A minibinder against a nuclear transport factor 2 family protein

The surface covered on this nuclear transport factor 2 family protein from Rhodobacterales spans loops, strands and helices, mixing aromatic and aliphatic side chains with charged ones. All structures and effects described here are computed, not measured.

Target sequence: MQTLPALEQTLWRRETRFDRALMEATFAPDFFEFGRSGRRYTRAELIFDKAQASDIPATLHRLTVTPLSDRLALVTYISELRCDPPEWANRASLWDISSGRWQLRFHQGTPCEALHD

Starting binder, 93 residues: MEERLRELAEATEELVAAAREEGDPERDREQLRRDLEAVQRAARAGDNRGAREALAQFRRFIFREFDGSFPLNKYILAVLRALGAIRHAVNAS

Predicted starting complex, target first:
């Protein structure tokens, strides 16, 4: 079983993000997302095929796993899309292991200010 | 400046073509071209405030209307890179 930081990274890698079978297994049946635009996205809208693949030049900062219960964990981080200027967003993912494997129940991105490092 | 505007125009037309193939609405493709034209006009006029406003509008439109468009990602990033190059040139002038 992959760790939650490793599973979160699969959402941001070209090789895994565009693997339909993997994303179908990773997304819970009722998964949805509030995107950084403020739009709500359904599960179906966020599953892509390998033919659609492109690089996702992102760095995830300050990734933290917070267990909420025996079956739920919250993963939070700050995403940096490496465009010019970079695009920054606060990220939250709710992971649920009730099915016997970790599945993503909810994801939200919210634009934020750059890290001052 | 004209080289940077040419690069933006090329990247924009590639995004337009790719968006068409992905079935994106014609109004979004038309807006991409209007945003391109606004940047071109302000930059060619030497209107630095207007150019900054046009660049910001184009970037806002990209993130508002193409959020979640990972299949278009390489074309989006090329446009964002070209916008950044113009922004740097405007800010340096």
């Amino acid at each position: 079983m992959q760790t939650l930081p490793a599973l979160e990274q699969t959402l941001w890698r070209r090789e895994t993000r565009f693997d339909r079978a993997l994303m179908e297994a990773t997304f819970a049946p009722d998964f949805f997302e509030f995107g950084r635009s403020g739009r709500r996205y359904t599960r179906a809208e966020l599953i892509f095929d390998k033919a659609q693949a492109s690089d996702i030049p992102a760095t995830l900062h300050r990734l933290t796993v917070t267990p909420l219960s025996d079956r739920l964990a919250l993963v939070t981080y700050i995403s940096e899309l490496r465009c010019d200027p970079p695009e920054w967003a606060n990220r939250a993912s709710l992971w649920d292991i009730s099915s016997g494997r970790w599945q993503l129940r909810f994801h939200q991105g919210t634009p934020c200010e750059a890290l001052h490092d | 400046m004209e080289e940077r505007l040419r690069e933006l125009a090329e990247a924009t037309e590639e995004l337009v073509a790719a968006a068409r193939e992905e079935g994106d609405p014609e109004r979004d493709r038309e807006q991409l071209r209007r945003d391109l034209e606004a940047v071109q006009r302000a930059a060619r006029a030497g209107d630095n405030r207007g150019a900054r406003e046009a660049l910001a509008q184009f970037r806002r439109f990209i993130f508002r209307e193409f959020d979640g468009s990972f299949p278009l990602n390489k074309y989006i990033l090329a446009v964002l890179r070209a916008l950044g190059a113009i922004r740097h040139a405007v800010n340096a002038s």

The binder engages through helix 3, helix 4 and the loop between them. Each mutant is made from, and compared with, the best design so far, the incumbent.

The first mutant, S to R at position 69 with F to G at position 70, ranks better and becomes the incumbent. Glycine gives up the ring's packing against target R17, F18, F48 and I56. Where serine had no steady partner, however, arginine lies against target W12 and I56, forms a salt bridge with E33 and hydrogen-bonds to H107. The two loop edits share the credit.

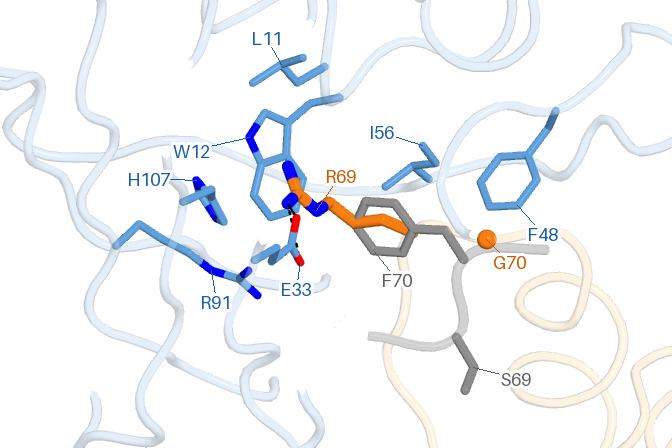
S to R at position 69 and F to G at position 70, old side chains gray and new orange, with target residues including W12, E33 and F48 in blue. Dashes in these pictures mark polar contacts in a single prediction; the discussion ignores those that don't recur across predictions.

Combining R to G at position 64, G to V at position 68 and H to Q at position 88 makes the modelled interaction much stronger, and all three are kept. Valine adds a nonpolar contact with target L81, position 64 stays marginal, and glutamine preserves the hydrogen bond to target D84. The added packing is plausibly helpful, but is not tested alone.

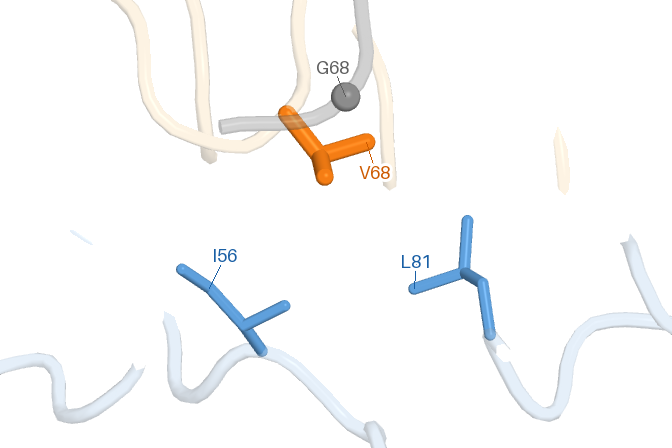
G to V at position 68, with target I56 and L81.

R to Q at position 69, P to K at position 71 and N to S at position 73 together rank far worse. Glutamine still meets target W12 but has no charge to pair with E33. Serine loses asparagine's packing and its hydrogen bond to the target's S54 backbone.

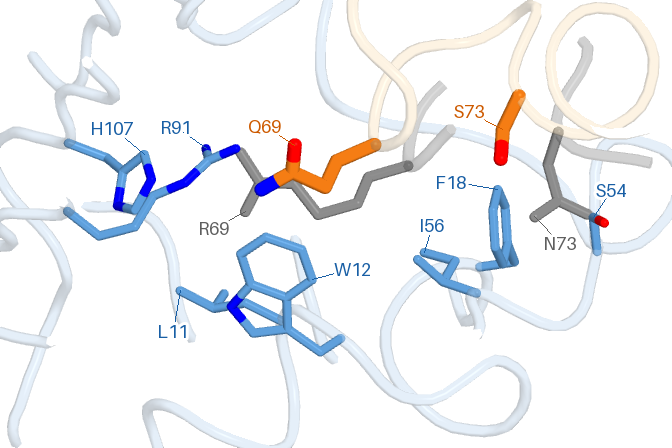
R to Q at position 69 and N to S at position 73, with target W12, F18 and S54.

D to F at position 24 leaves the ranking essentially unchanged and is not kept. Neither side chain at this loop site makes steady contact with the target.

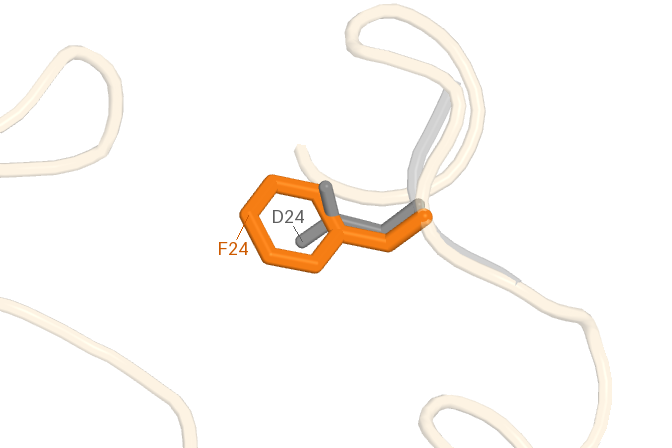
D to F at position 24, with no target residue close enough to draw.

With R to T at position 69, G to T at position 70 and P to S at position 71, the modelled interaction gets weaker. The loop still meets target W12, I56 and F48, and binder T70 reaches target Y41, but this apparently cannot offset losses that include the salt bridge to target E33.

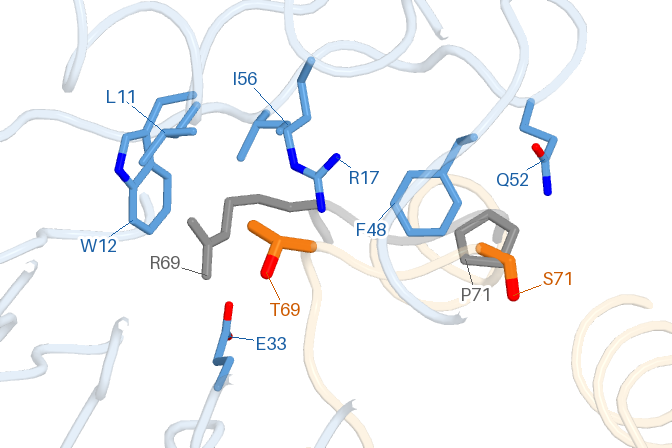
R to T at position 69 and P to S at position 71, with target W12, E33 and F48.

A mutant carrying R to F at position 59, R to E at position 69 and P to E at position 71 is predicted to destabilize the complex greatly. Binder E69 pairs with target R91 but brings a like charge near target E33. Phenylalanine loses the hydrogen bonds to the target's P85 and P86 backbone, and the pose shifts.

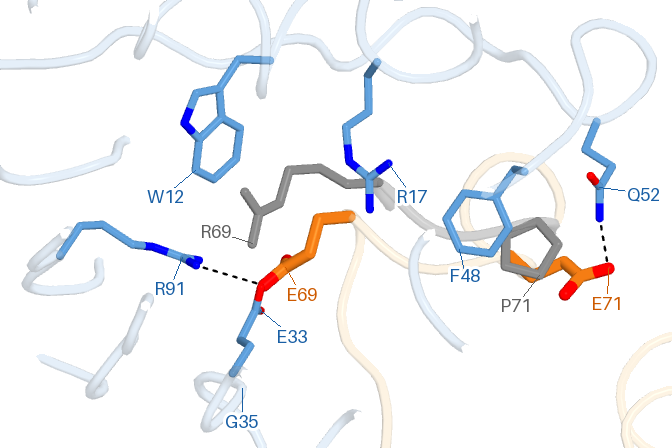
R to E at position 69 and P to E at position 71, with target E33, F48 and R91.

L to M at position 80 ranks worse. Leucine, on helix 4, only grazes target L81 and C83, whereas methionine settles against C83. The contacts do not explain the decline.

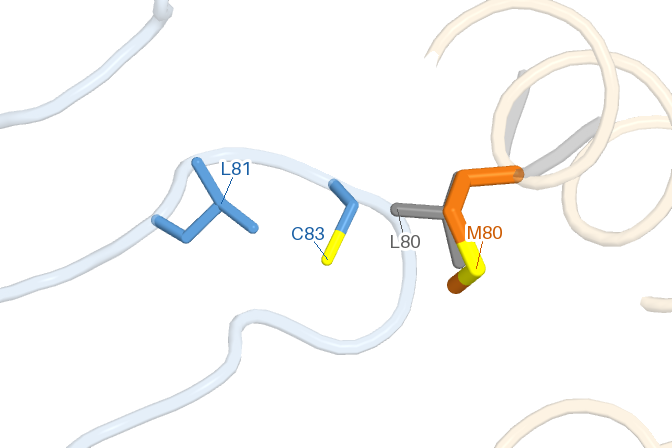
L to M at position 80, with target L81 and C83.

Pairing R to K at position 69 with G to S at position 70 makes the modelled interaction much weaker. Lysine remains near the target's positive R91 but makes no bridge to E33, while serine adds little contact. Charge alone may not replace arginine's longer, forked side chain, though serine could also be responsible.

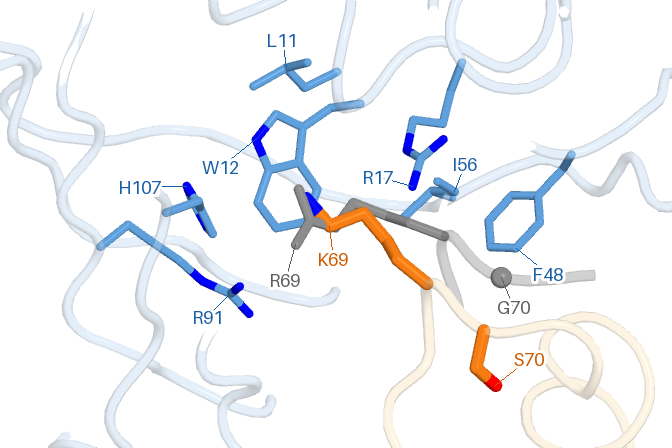
R to K at position 69 and G to S at position 70, with target W12, F48 and R91.

G to A at position 70 with L to Y at position 72 ranks far worse. Alanine, like glycine, merely brushes target F18 and F48, and tyrosine finds no steady partner. Nearby, binder K74 loses its hydrogen bond to target Q52, suggesting that the loop sits less well.

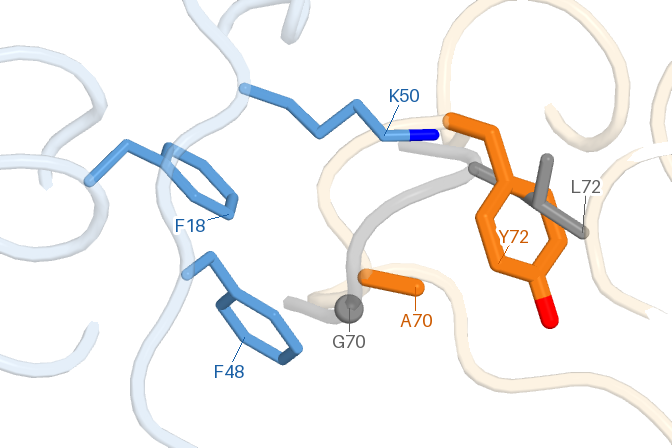
G to A at position 70 and L to Y at position 72, with target F18, F48 and K50.

Together, F to I at position 63, R to F at position 69 and Q to K at position 88 are predicted to destabilize the complex severely. On helix 3, the smaller isoleucine retains packing with target E87 but not R36, L81 or C83. Binder F69 rests on target L11 and W12 without the E33 bridge, and lysine's new bridge to target D84 evidently falls short of compensating.

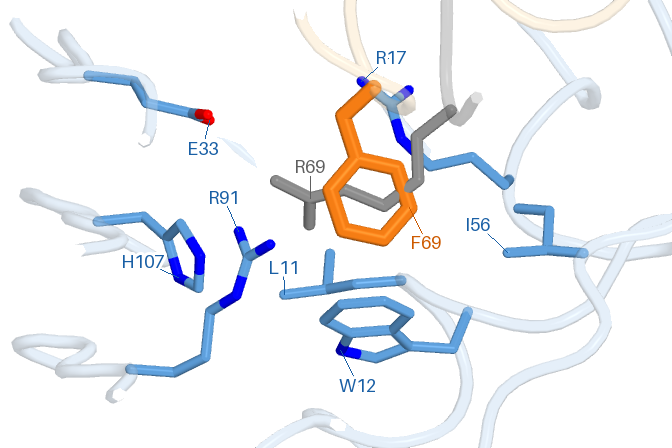
R to F at position 69, with target L11, W12 and E33.

G to L at position 70 alone ranks far worse. Leucine gains packing against target F48, but the pose shifts, parting binder V68 from target L81 and binder R69 from target W12. Glycine's small size or backbone freedom probably lets these neighbours seat themselves.

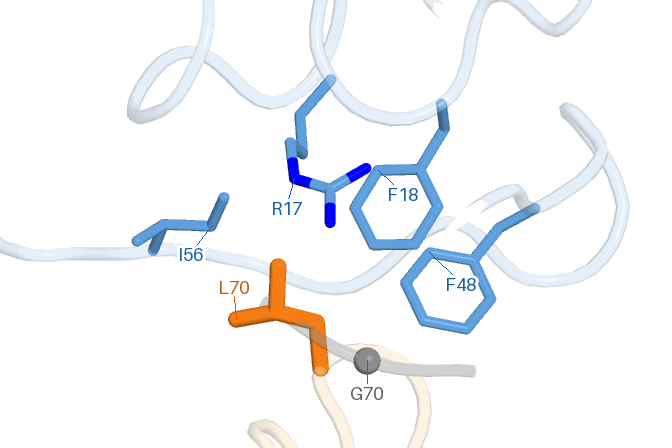
G to L at position 70, with target F18, F48 and I56.

The edit R to Y at position 59 weakens the modelled interaction. From helix 3, arginine hydrogen-bonds to the target backbone at P85 and P86; tyrosine bonds to that of D84 instead, and binder F63 loses target L81. The flexible arginine may suit this target loop better than a rigid ring.

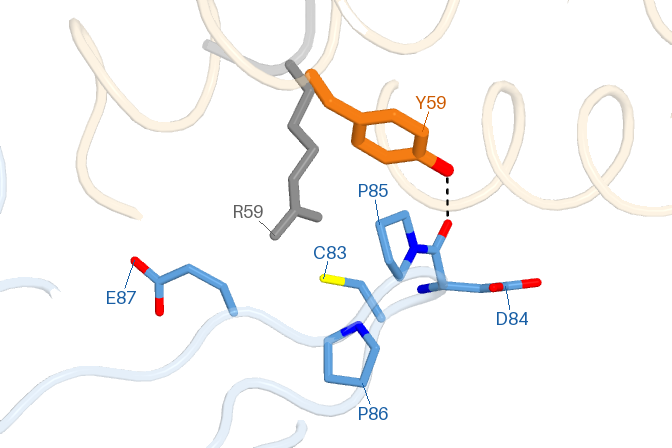
R to Y at position 59, with target D84, P85 and P86.

E to F at position 65, L to F at position 77 and R to K at position 87 give a mutant that ranks worse. Binder F65 hardly reaches the target, and F77 meets target S54 and P57 just as leucine does. Lysine keeps the salt bridge to target D84 but loses the packing against P85, one possible cost.

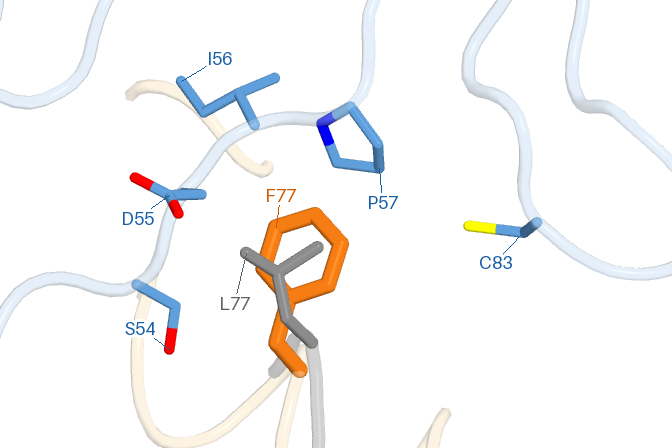
L to F at position 77, with target S54 and P57.

After R to F at position 69 and Q to N at position 88, the modelled interaction is far weaker. The ring again forfeits the bridge to target E33, and asparagine, shorter than glutamine, no longer hydrogen-bonds to target D84.

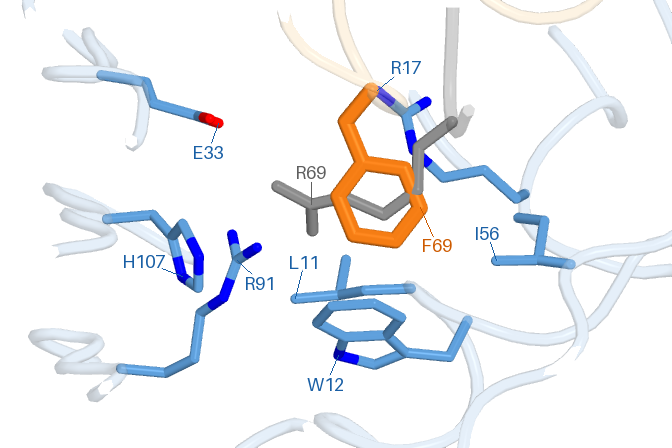
R to F at position 69, with target W12, E33 and R91.

E to T at position 65 is predicted to stabilize the complex, and this mutant becomes the incumbent. Both residues only skim the target from helix 3, so the effect may be indirect. Binder D67 regains hydrogen bonds to the target's R36 and S37 backbone and no longer sits near the like charge of target E33. Similar changes occur in poorer mutants, so they cannot suffice alone.

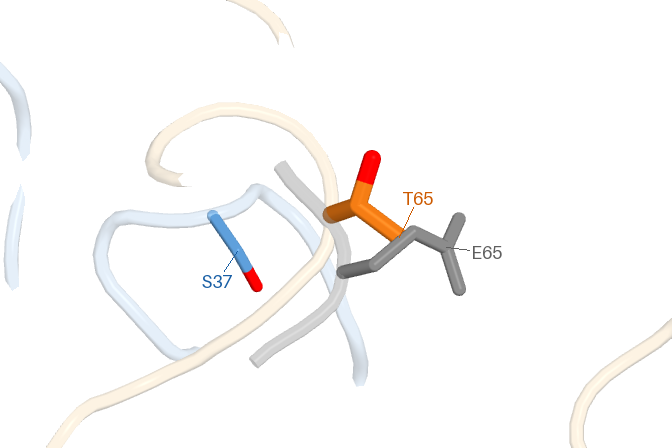
E to T at position 65, with target S37.

G to T at position 64, V to T at position 68 and K to L at position 74 rank worse than this incumbent. Position 64 remains peripheral, but the more polar T68 loosens contact with target L81. Leucine lies against target Q52, A53 and S54 yet cannot supply lysine's hydrogen bond to Q52. Either loss could matter.

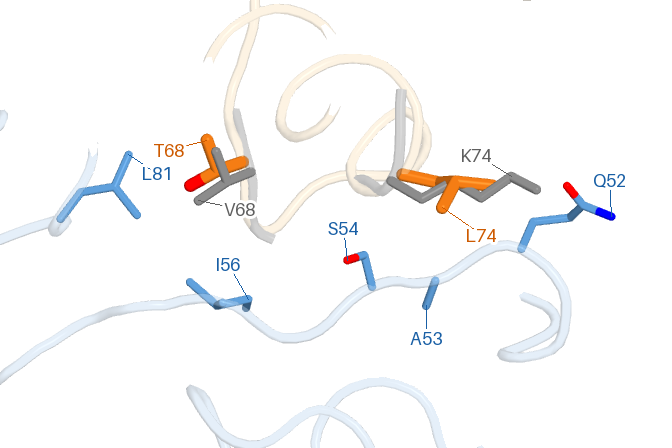
K to L at position 74 and V to T at position 68, with target Q52 and L81.

By itself, R to F at position 69 makes the modelled interaction much weaker. The ring touches target L11, W12, E33 and H107, but the bridge to E33 and the hydrogen bonds to target H107 and R17 disappear. This isolated edit suggests that packing cannot replace the polar contacts here.

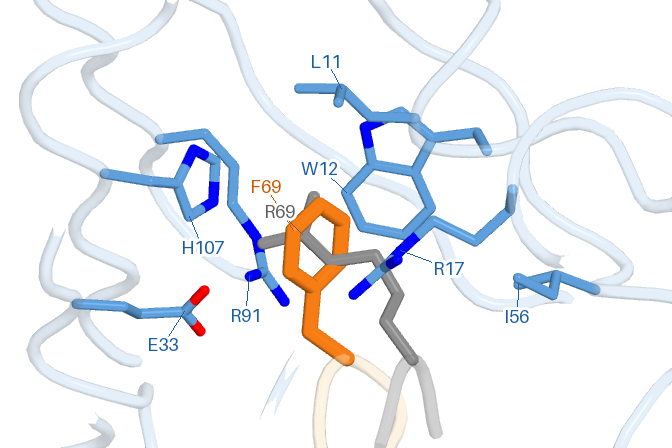
R to F at position 69, with target W12, E33 and H107.

The combination of D to M at position 67, R to M at position 69 and P to L at position 71 ranks far worse. The more hydrophobic loop finds new packing, including target L11 and L46. It loses aspartate's hydrogen bonds to target R36, S37 and Y41 and arginine's bridge to E33, which probably outweigh that gain.

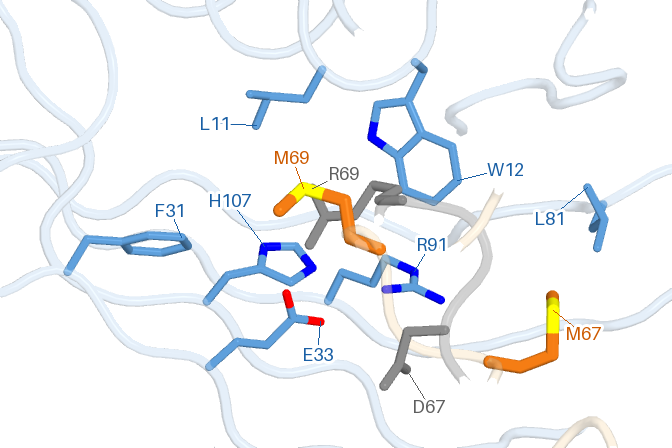
R to M at position 69 and D to M at position 67, with target W12, E33 and L81.

The best design overall is the incumbent formed by E to T at position 65. It also carries G64, V68, R69, G70 and Q88, and ranks far better than the start.

Final sequence: MEERLRELAEATEELVAAAREEGDPERDREQLRRDLEAVQRAARAGDNRGAREALAQFRRFIFGTFDVRGPLNKYILAVLRALGAIRQAVNAS

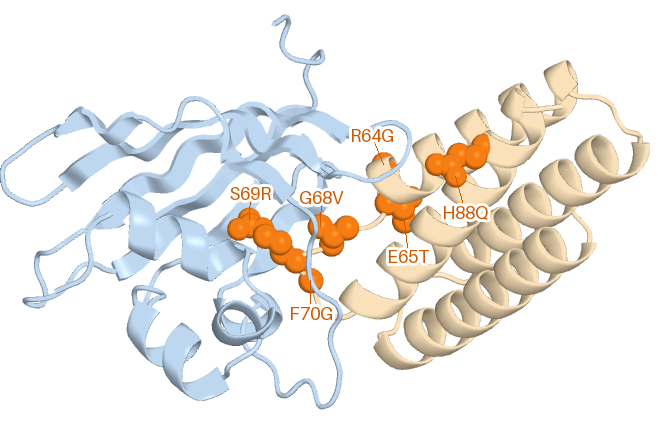
The final complex, target pale blue and binder pale orange, with side chains that differ from the start as orange spheres.

The predictions favor a binder loop that combines polar bonds with compact packing. Arginine at position 69 lies against target W12 and bonds to E33 and H107, with glycine beside it at position 70; single edits support both choices. Combined edits suggest keeping aspartate at position 67 for target R36, S37 and Y41, and a small hydrophobe at position 68 for target L81.

On the binder's helices, the favored design has R59 bonding to the target's P85 and P86 backbone, an aromatic F63 over target L81 and C83, threonine rather than glutamate at position 65, and leucine rather than methionine at position 80. Binder N73 and K74 offer hydrogen bonds to target S54 and Q52, while binder R87 and Q88 hold target D84. The predictions argue against replacing binder R69, enlarging G70, or trading polar bonds for extra hydrophobic contact.